# Shaping a minibinder against a bacterial HEPN domain protein

Our target is a bacterial HEPN domain-containing protein, possibly just one domain of it. The site is mostly helical, with loops at its edges, and combines hydrophobic side chains with acidic and basic ones.

Here is the target: MEVKKQIEHWINTAVDDLETAELLIKNNKILFGLFICHLCIEKGIKAHVVRCTFNVPPKVHNLSYLLEKTDLIPSESQLLFCDTLMYYQLEGRYPAFYPKIPTQAKSEEILQQTKDLLQWLKAKL

And here is our starting binder, 79 residues long: SVEIMYRQLYAIYRNNFGAPEEDAKQLLEVTRRRFAGIEVEASKIVGRIVKESGGNPSREDLFILTGELAGLNEEYLNG

In silico complex, binder last:
């Protein structure tokens, strides 16, 4: 797959994830929605890993690690938000260790921050 | 088949997530875009989870499904 097409695929799939997350949060499936918010940003950062390295991104979920593979300079608030999102990365976790479900209002705030960060990532492609 | 997968996903959106018809249809539309070109592989994952749950996936089954579908997208992109 050409590098340009791979970047487009990562970013377009991230946009699709954002739409999915919004619908799940709207329908009170909070943890599912927040899990998808993390996946959305992971894919957005992986688009930048491809842009910067011309290589397949590492198969990891750690947003901070992925950002280190890019030339991006996130703000402190953006880095703290990535830490928040990583709290909702549920793949490979036992259900007993799932995070507490935040309120609908807090979840909508996280969704909005996810939208803002994805927009920032898209703008820097 | 791919149509069987979409019927199974629609039922999950409607019954397990409790999404109204309009939202479930929108979730399907996003799903069609997301898995374009890898529908056969996605259908194997969905079909297995639905079969293993006896047609009534638990919350845990749905998290497993979501994670495996996300992993499939990444494997396709990574080759």
């Amino acid at each position: 797959m050409e590098v340009k097409k791979q970047i487009e695929h990562w970013i377009n799939t991230a946009v699709d994830d954002l739409e999915t997350a919004e619908l799940l949060i709207k329908n009170n499936k909070i943890l599912f929605g927040l899990f998808i918010c993390h996946l959305c940003i992971e894919k957005g950062i992986k688009a930048h890993v491809v842009r910067c390295t011309f290589n397949v991104p590492p198969k990891v979920h750690n947003l901070s690690y992925l950002l280190e593979k890019t030339d991006l300079i996130p703000s402190e608030s953006q880095l703290l938000f990535c830490d928040t999102l990583m709290y909702y990365q549920l793949e490979g976790r036992y259900p007993a260790f799932y995070p507490k479900i935040p309120t609908q209002a807090k979840s909508e705030e996280i969704l909005q921050q996810t939208k803002d960060l994805l927009q920032w990532l898209k703008a820097k492609l | 088949s791919v149509e069987i997968m979409y019927r199974q996903l629609y039922a999950i959106y409607r019954n397990n997530f409790g999404a109204p018809e309009e939202d479930a249809k929108q979730l399907l539309e996003v799903t069609r875009r997301r898995f374009a070109g890898i529908e056969v592989e996605a259908s194997k994952i969905v079909g297995r989870i639905v079969k293993e749950s006896g047609g009534n996936p638990s919350r845990e089954d749905l998290f497993i499904l979501t994670g495996e579908l996300a992993g499939l997208n990444e494997e396709y992109l990574n080759g």

The binder meets the site mainly through its second and fourth helices. Every structure and every effect on binding here is predicted by computer, not measured. At each step, we compare a variant with the best design so far, from which it is made and which we call the template.

## Step 1: P to I at position 20

We begin in a binder loop, where P20 just grazes the target's N27. Isoleucine here is predicted to be severely damaging, and the binder can no longer be placed with confidence. So slight a contact hardly explains that; perhaps proline's rigid ring holds the loop in shape.

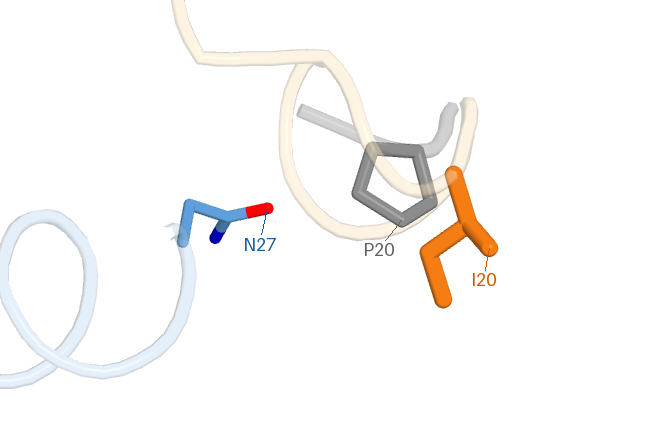
P to I at position 20, with the old side chain in gray, the new one in orange and the target's N27 in blue. Throughout, dashed lines are the polar contacts of just the one model drawn; the discussion ignores those that don't recur across predictions.

## Step 2: D to Y at position 23 and F to Y at position 63

The binder's D23, on helix 2, lies against target L23 and K26, forming a salt bridge with that lysine and a hydrogen bond with N27. Its F63, on helix 4, sits among target L31, F32, L90 and Y98.

The pair is predicted to be very damaging, and no reliable complex emerges. Losing a charge pair or burying a hydroxyl could each be responsible.

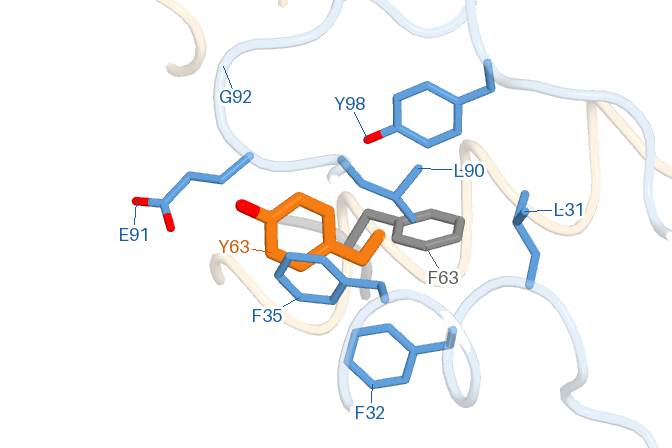
F to Y at position 63, with target residues including L31, F32, L90 and Y98.

## Step 3: V to R at position 30 and L to S at position 77

In the binder, V30 rests on the target's D16 and E19, and L77 on the target's H9 and W10. These mutations are predicted to be heavily damaging, leaving no trustworthy arrangement to inspect. Arginine may be too bulky despite its acidic neighbours, or serine too small and polar to cover the rings.

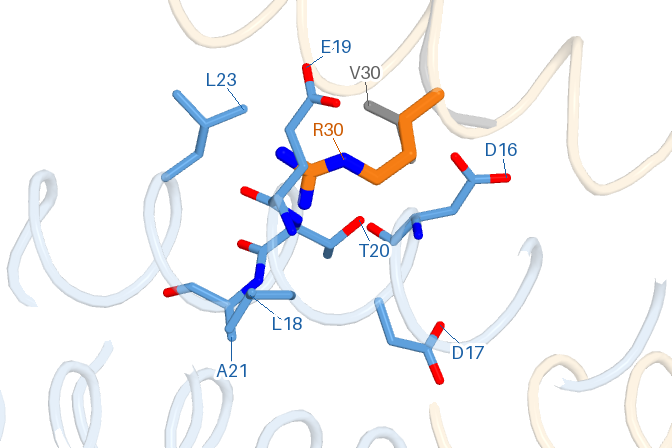
V to R at position 30, with the variant overlaid on the template's pose near target D16, E19 and T20.

## Step 4: Q to H at position 26

On helix 2, the binder's Q26 hydrogen-bonds to target E19 and touches L23. Histidine is predicted to be tolerated, with essentially no change. It keeps both interactions and also leans on E19, so it probably does much the same job. The template retains glutamine.

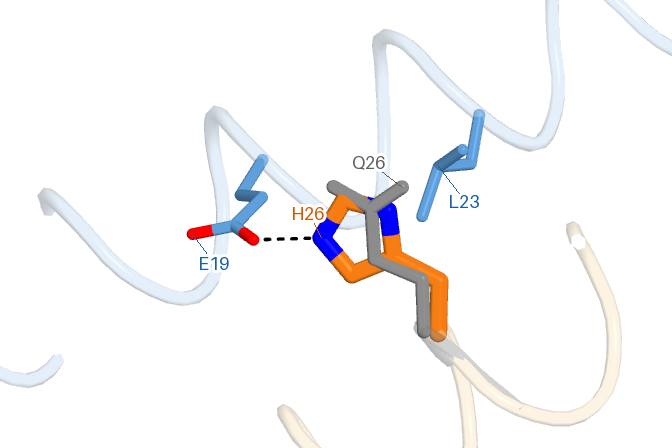
Q to H at position 26, beside target E19 and L23.

## Step 5: R to A at position 34 and R to K at position 59

The binder's R34 forms a salt bridge with target D17, though it also lies near the positive K43. Its R59 rests on target F32.

The prediction is strongly damaging, with no dependable binding geometry. Removing the salt bridge is a plausible cause, but we cannot separate it from the change at 59.

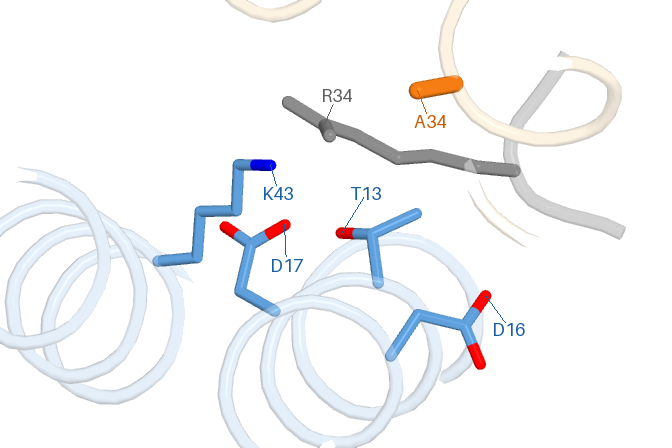
R to A at position 34, with target T13, D16, D17 and K43.

## Step 6: L to A at position 62 and F to W at position 63

These binder neighbours both touch the target's F32, and F63 also reaches target L31, L90 and Y98. Shrinking one while enlarging the other is predicted to be highly damaging, and the binder's placement becomes uncertain. Alanine may leave a cavity, or tryptophan may crowd the patch.

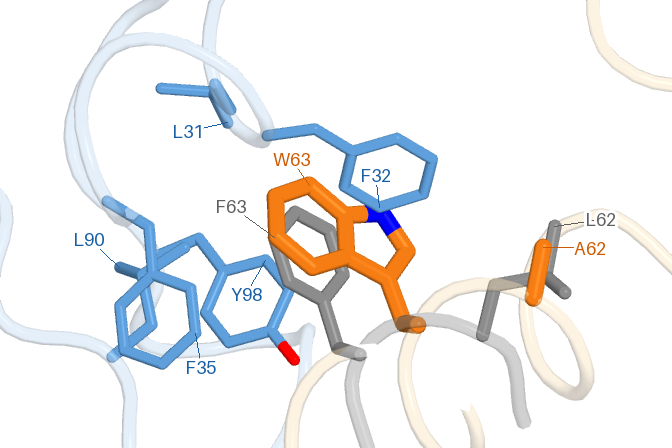
L to A at position 62 and F to W at position 63, against target L31, F32, F35, L90 and Y98.

## Step 7: L to F at position 77

Now the binder's L77, which lies on target H9 and W10, changes alone. Phenylalanine is predicted to be damaging. It keeps H9 but loses W10, suggesting that the flat ring fits less well. Elsewhere, binder N16 gains a backbone hydrogen bond to target K29, while binder R59 leaves target F32. Our template is still the starting design.

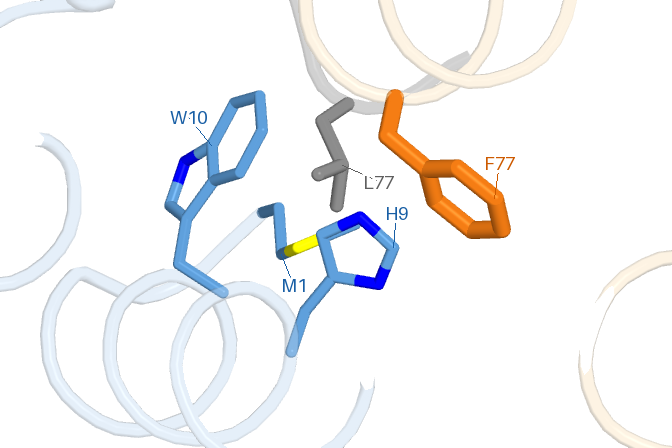
L to F at position 77, near target M1, H9 and W10.

## Step 8: Q to K at position 26 and T to M at position 66

Recall that the binder's Q26 contacts target E19 and L23. Its T66, on helix 4, touches target F35. Together, the mutations are predicted to be advantageous, and both enter the template.

The lysine keeps L23 but gives up the hydrogen bond to E19, while the methionine spreads across target F32, F35 and I36. Fuller hydrophobic coverage seems the likely benefit, although neither mutation is tested alone.

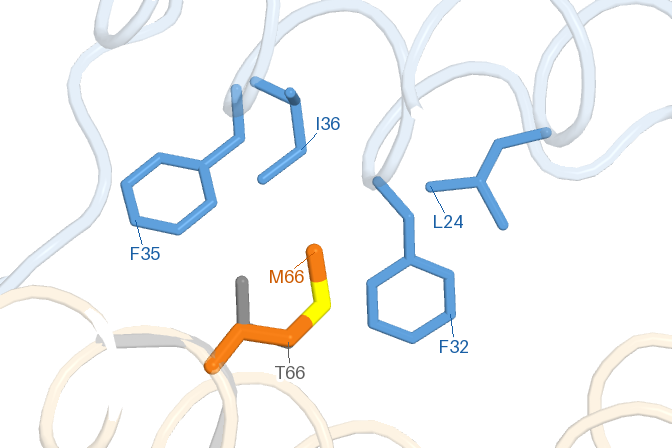
T to M at position 66, with target L24, F32, F35 and I36.

## Step 9: L to T at position 77

We return to the binder's leucine over target H9 and W10. Threonine is predicted to be damaging, so leucine stays. The new residue only brushes the target's M1, and its shorter, more polar side chain presumably makes a poorer partner for the rings.

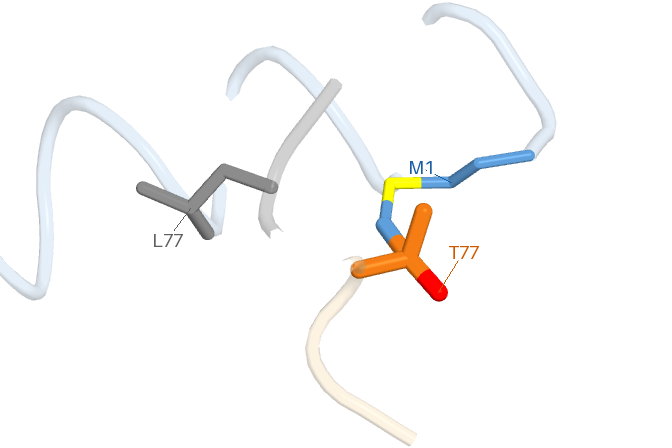
L to T at position 77 near target M1, with the old binder overlaid on the new pose.

## Step 10: E to R at position 60

The binder's E60 sits against P95 in a target loop. Reversing its charge is predicted to be advantageous, and we carry arginine forward. It touches target Y94 as well as P95. No new salt bridge appears, so the gain may come from its longer reach along the loop.

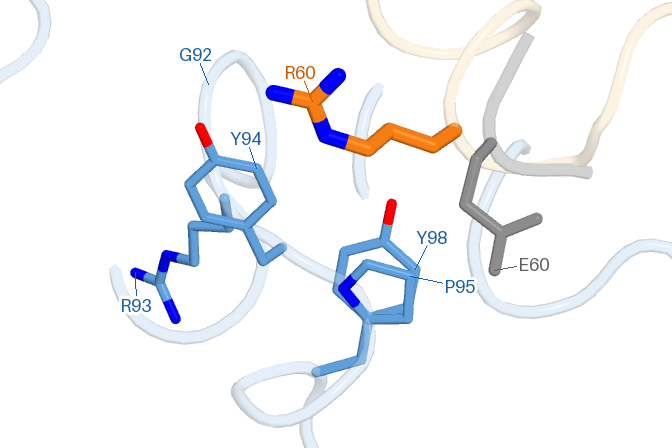
E to R at position 60, beside target residues including R93, Y94 and P95.

## Step 11: R to M at position 59 and N to L at position 78

In this template, R59 touches the target's F32 and Y98, and N78 touches the target's V56. Making both hydrophobic is predicted to be damaging, and neither mutation is kept.

Each retains its partners, with methionine adding target L31 and leucine adding target Q6, but binder A70 loses target L39. Helix 4 may sit differently, though the contacts offer no clear explanation.

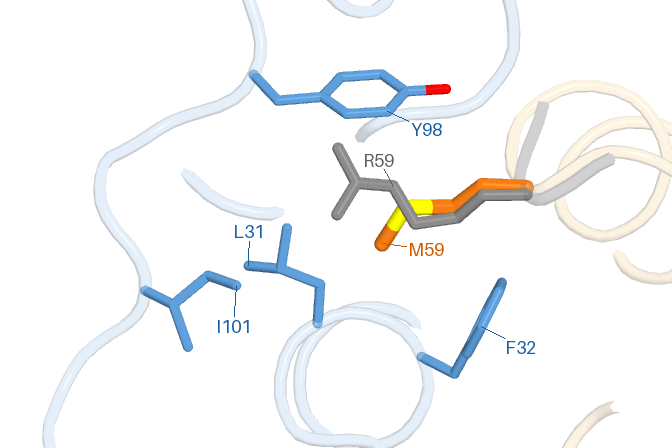
R to M at position 59, with target L31, F32, Y98 and I101.

## Step 12: R to M at position 59, A to F at position 70 and N to F at position 78

The same two binder positions change again, joined by A70, which touches target L39. This combination is predicted to be severely damaging, and the template stands.

Methionine again adds L31. Binder F70 reaches target T20 and I36, with a backbone hydrogen bond to K43, and binder F78 trades V56 for target M1, Q6, H9 and W10. The binder's D23 gains packing against target N27, but its L77 loses target Q6 and W10. The new rings may be displacing that leucine.

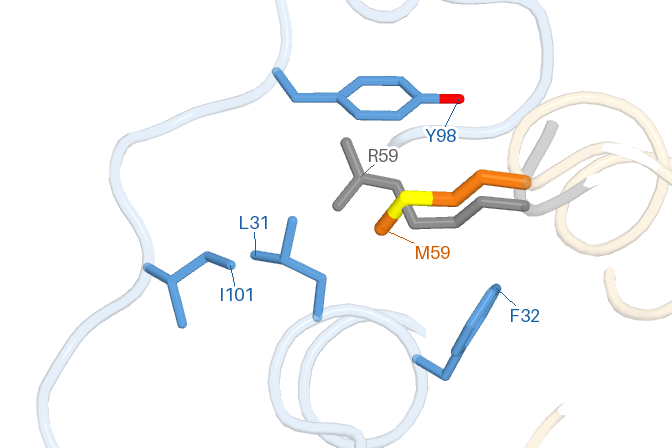
R to M at position 59 in the triple variant, near target L31, F32, Y98 and I101.

## Step 13: A to M at position 19

Back in the binder's loop, A19 makes only glancing contact with target N27. Methionine is predicted to be advantageous and joins the template. It lies across target L23, L24 and N27, probably covering hydrophobic surface that alanine cannot reach. Elsewhere, binder R34 gains contact with target D16, and binder L77 loses target Q6.

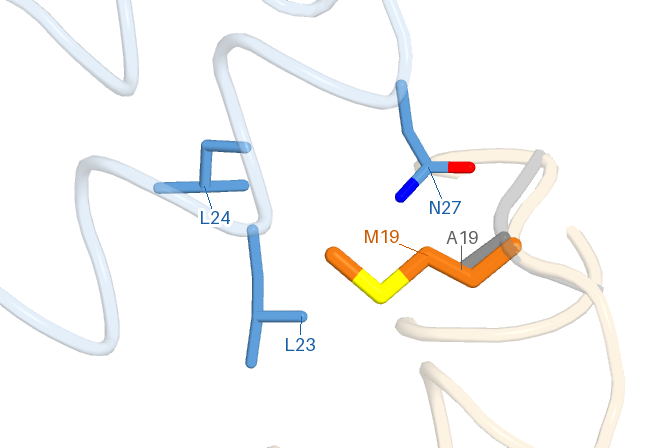
A to M at position 19, with target L23, L24 and N27.

## Step 14: M to T at position 19

What happens when threonine replaces that methionine over target L23, L24 and N27? The predicted effect is very damaging, so methionine remains. Only the N27 contact survives, and binder R34 loses target D16. This supports the idea that position 19 needs to reach the two leucines.

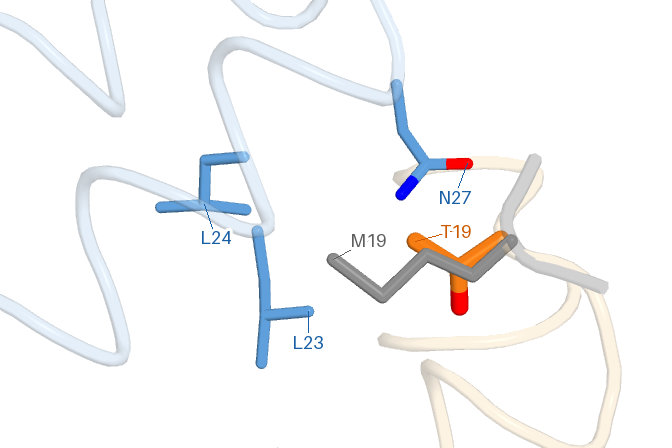
M to T at position 19, beside target L23, L24 and N27.

## Step 15: M to L at position 19, G to Y at position 67 and L to T at position 77

Binder M19 spans target L23, L24 and N27, binder G67 skims target F35 and E91, and binder L77 covers target H9 and W10. The trio is predicted to be damaging and is set aside.

Leucine at 19 touches only N27. Tyrosine meets target F35, L90 and E91, hydrogen-bonding to the backbone of the latter two, and threonine this time keeps both rings. Binder F63 shifts from target Y98 to Y94, and binder A70 loses target L39. Losses at 19 may outweigh whatever tyrosine offers.

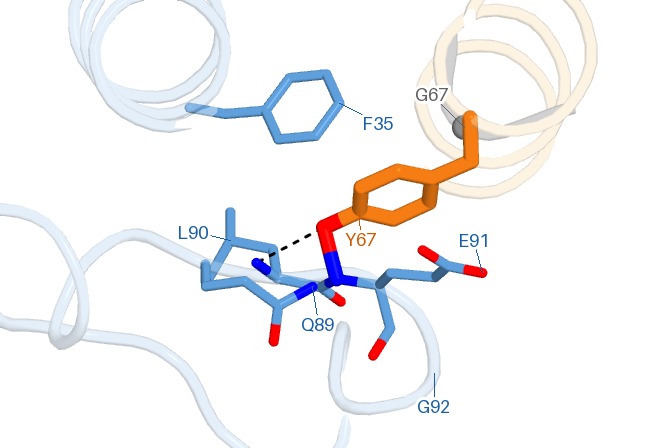
G to Y at position 67, with target residues including F35, L90 and E91.

## Step 16: L to F at position 27 and L to V at position 77

The binder's L27 rests on target T20 and L23, and its L77 on target H9 and W10. This pair, too, is predicted to be damaging, and both leucines stay. Those contacts all persist, with phenylalanine adding target L24 and valine adding target Q6, so contacts alone do not explain the result.

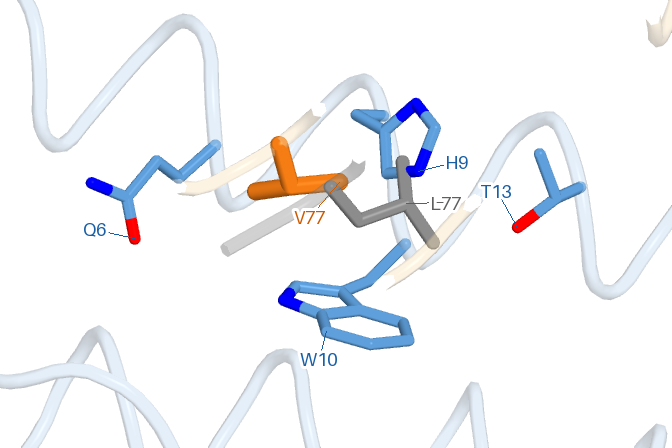
L to V at position 77, among target Q6, H9, W10 and T13.

## Step 17: R to K at position 34, G to D at position 71 and G to Q at position 79

Binder R34 touches target D16 and pairs with D17, close to the like-charged K43. Neither glycine has a lasting target contact. The three mutations together are predicted to be advantageous, and all are kept.

Lysine preserves the D16 and D17 interactions without the close approach to K43. Aspartate forms a salt bridge with target R93, glutamine just grazes target M1, and binder A70 loses target L39. Better charge matching is a reasonable explanation, but no single mutation can take the credit.

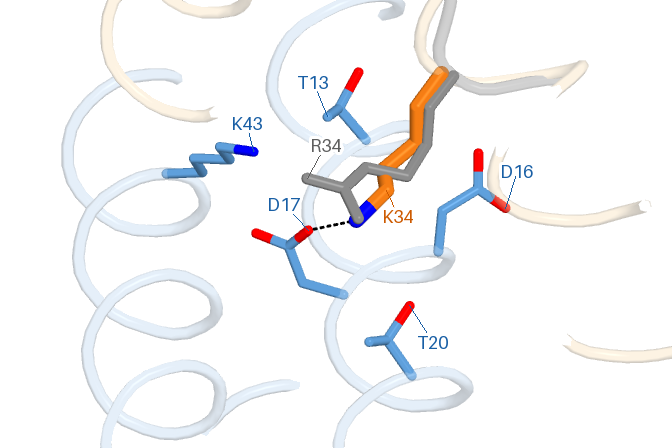
R to K at position 34, with target residues including D16, D17 and K43.

## What this target wants from a binder

Step 17 gives us the best design of the series, predicted to be far better than the start: SVEIMYRQLYAIYRNNFGMPEEDAKKLLEVTRRKFAGIEVEASKIVGRIVKESGGNPSRRDLFILMGELADLNEEYLNQ

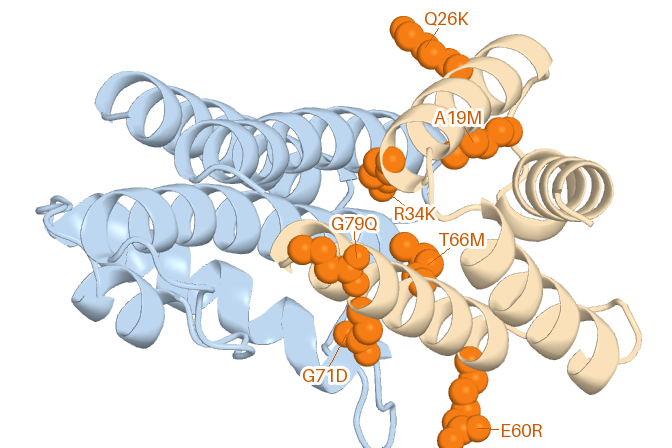
The final complex, with the target in pale blue, the binder in pale orange and side chains that differ from the start as orange spheres.

The predictions favor closely fitted hydrophobic coverage. The binder's F17, L62, F63 and M66 gather around target F32, with that methionine extending to F35 and I36. Binder M19 and L27 cover target L23, and position 19 does best with a long, flexible side chain that also reaches target L24. At binder position 77, leucine suits target H9 and W10 better than phenylalanine or threonine does.

Around these patches, the favored design matches charges. Binder D23, D71 and E74 pair with target K26, R93 and K46, respectively, while binder R33 and K34 face the target's acidic D16, D17 and E19. Beside target P95, binder position 60 prefers arginine to glutamate.

As for what to avoid in the binder, the predictions argue against isoleucine for P20 and against shortening M19. They also caution, from combined mutations only, against disturbing D23, V30, L62 or F63, or removing the positive charge at 34. And they do not reward bulk for its own sake: variants with larger hydrophobic residues at 27, 70 or 78 gain contacts, yet still fall behind their templates.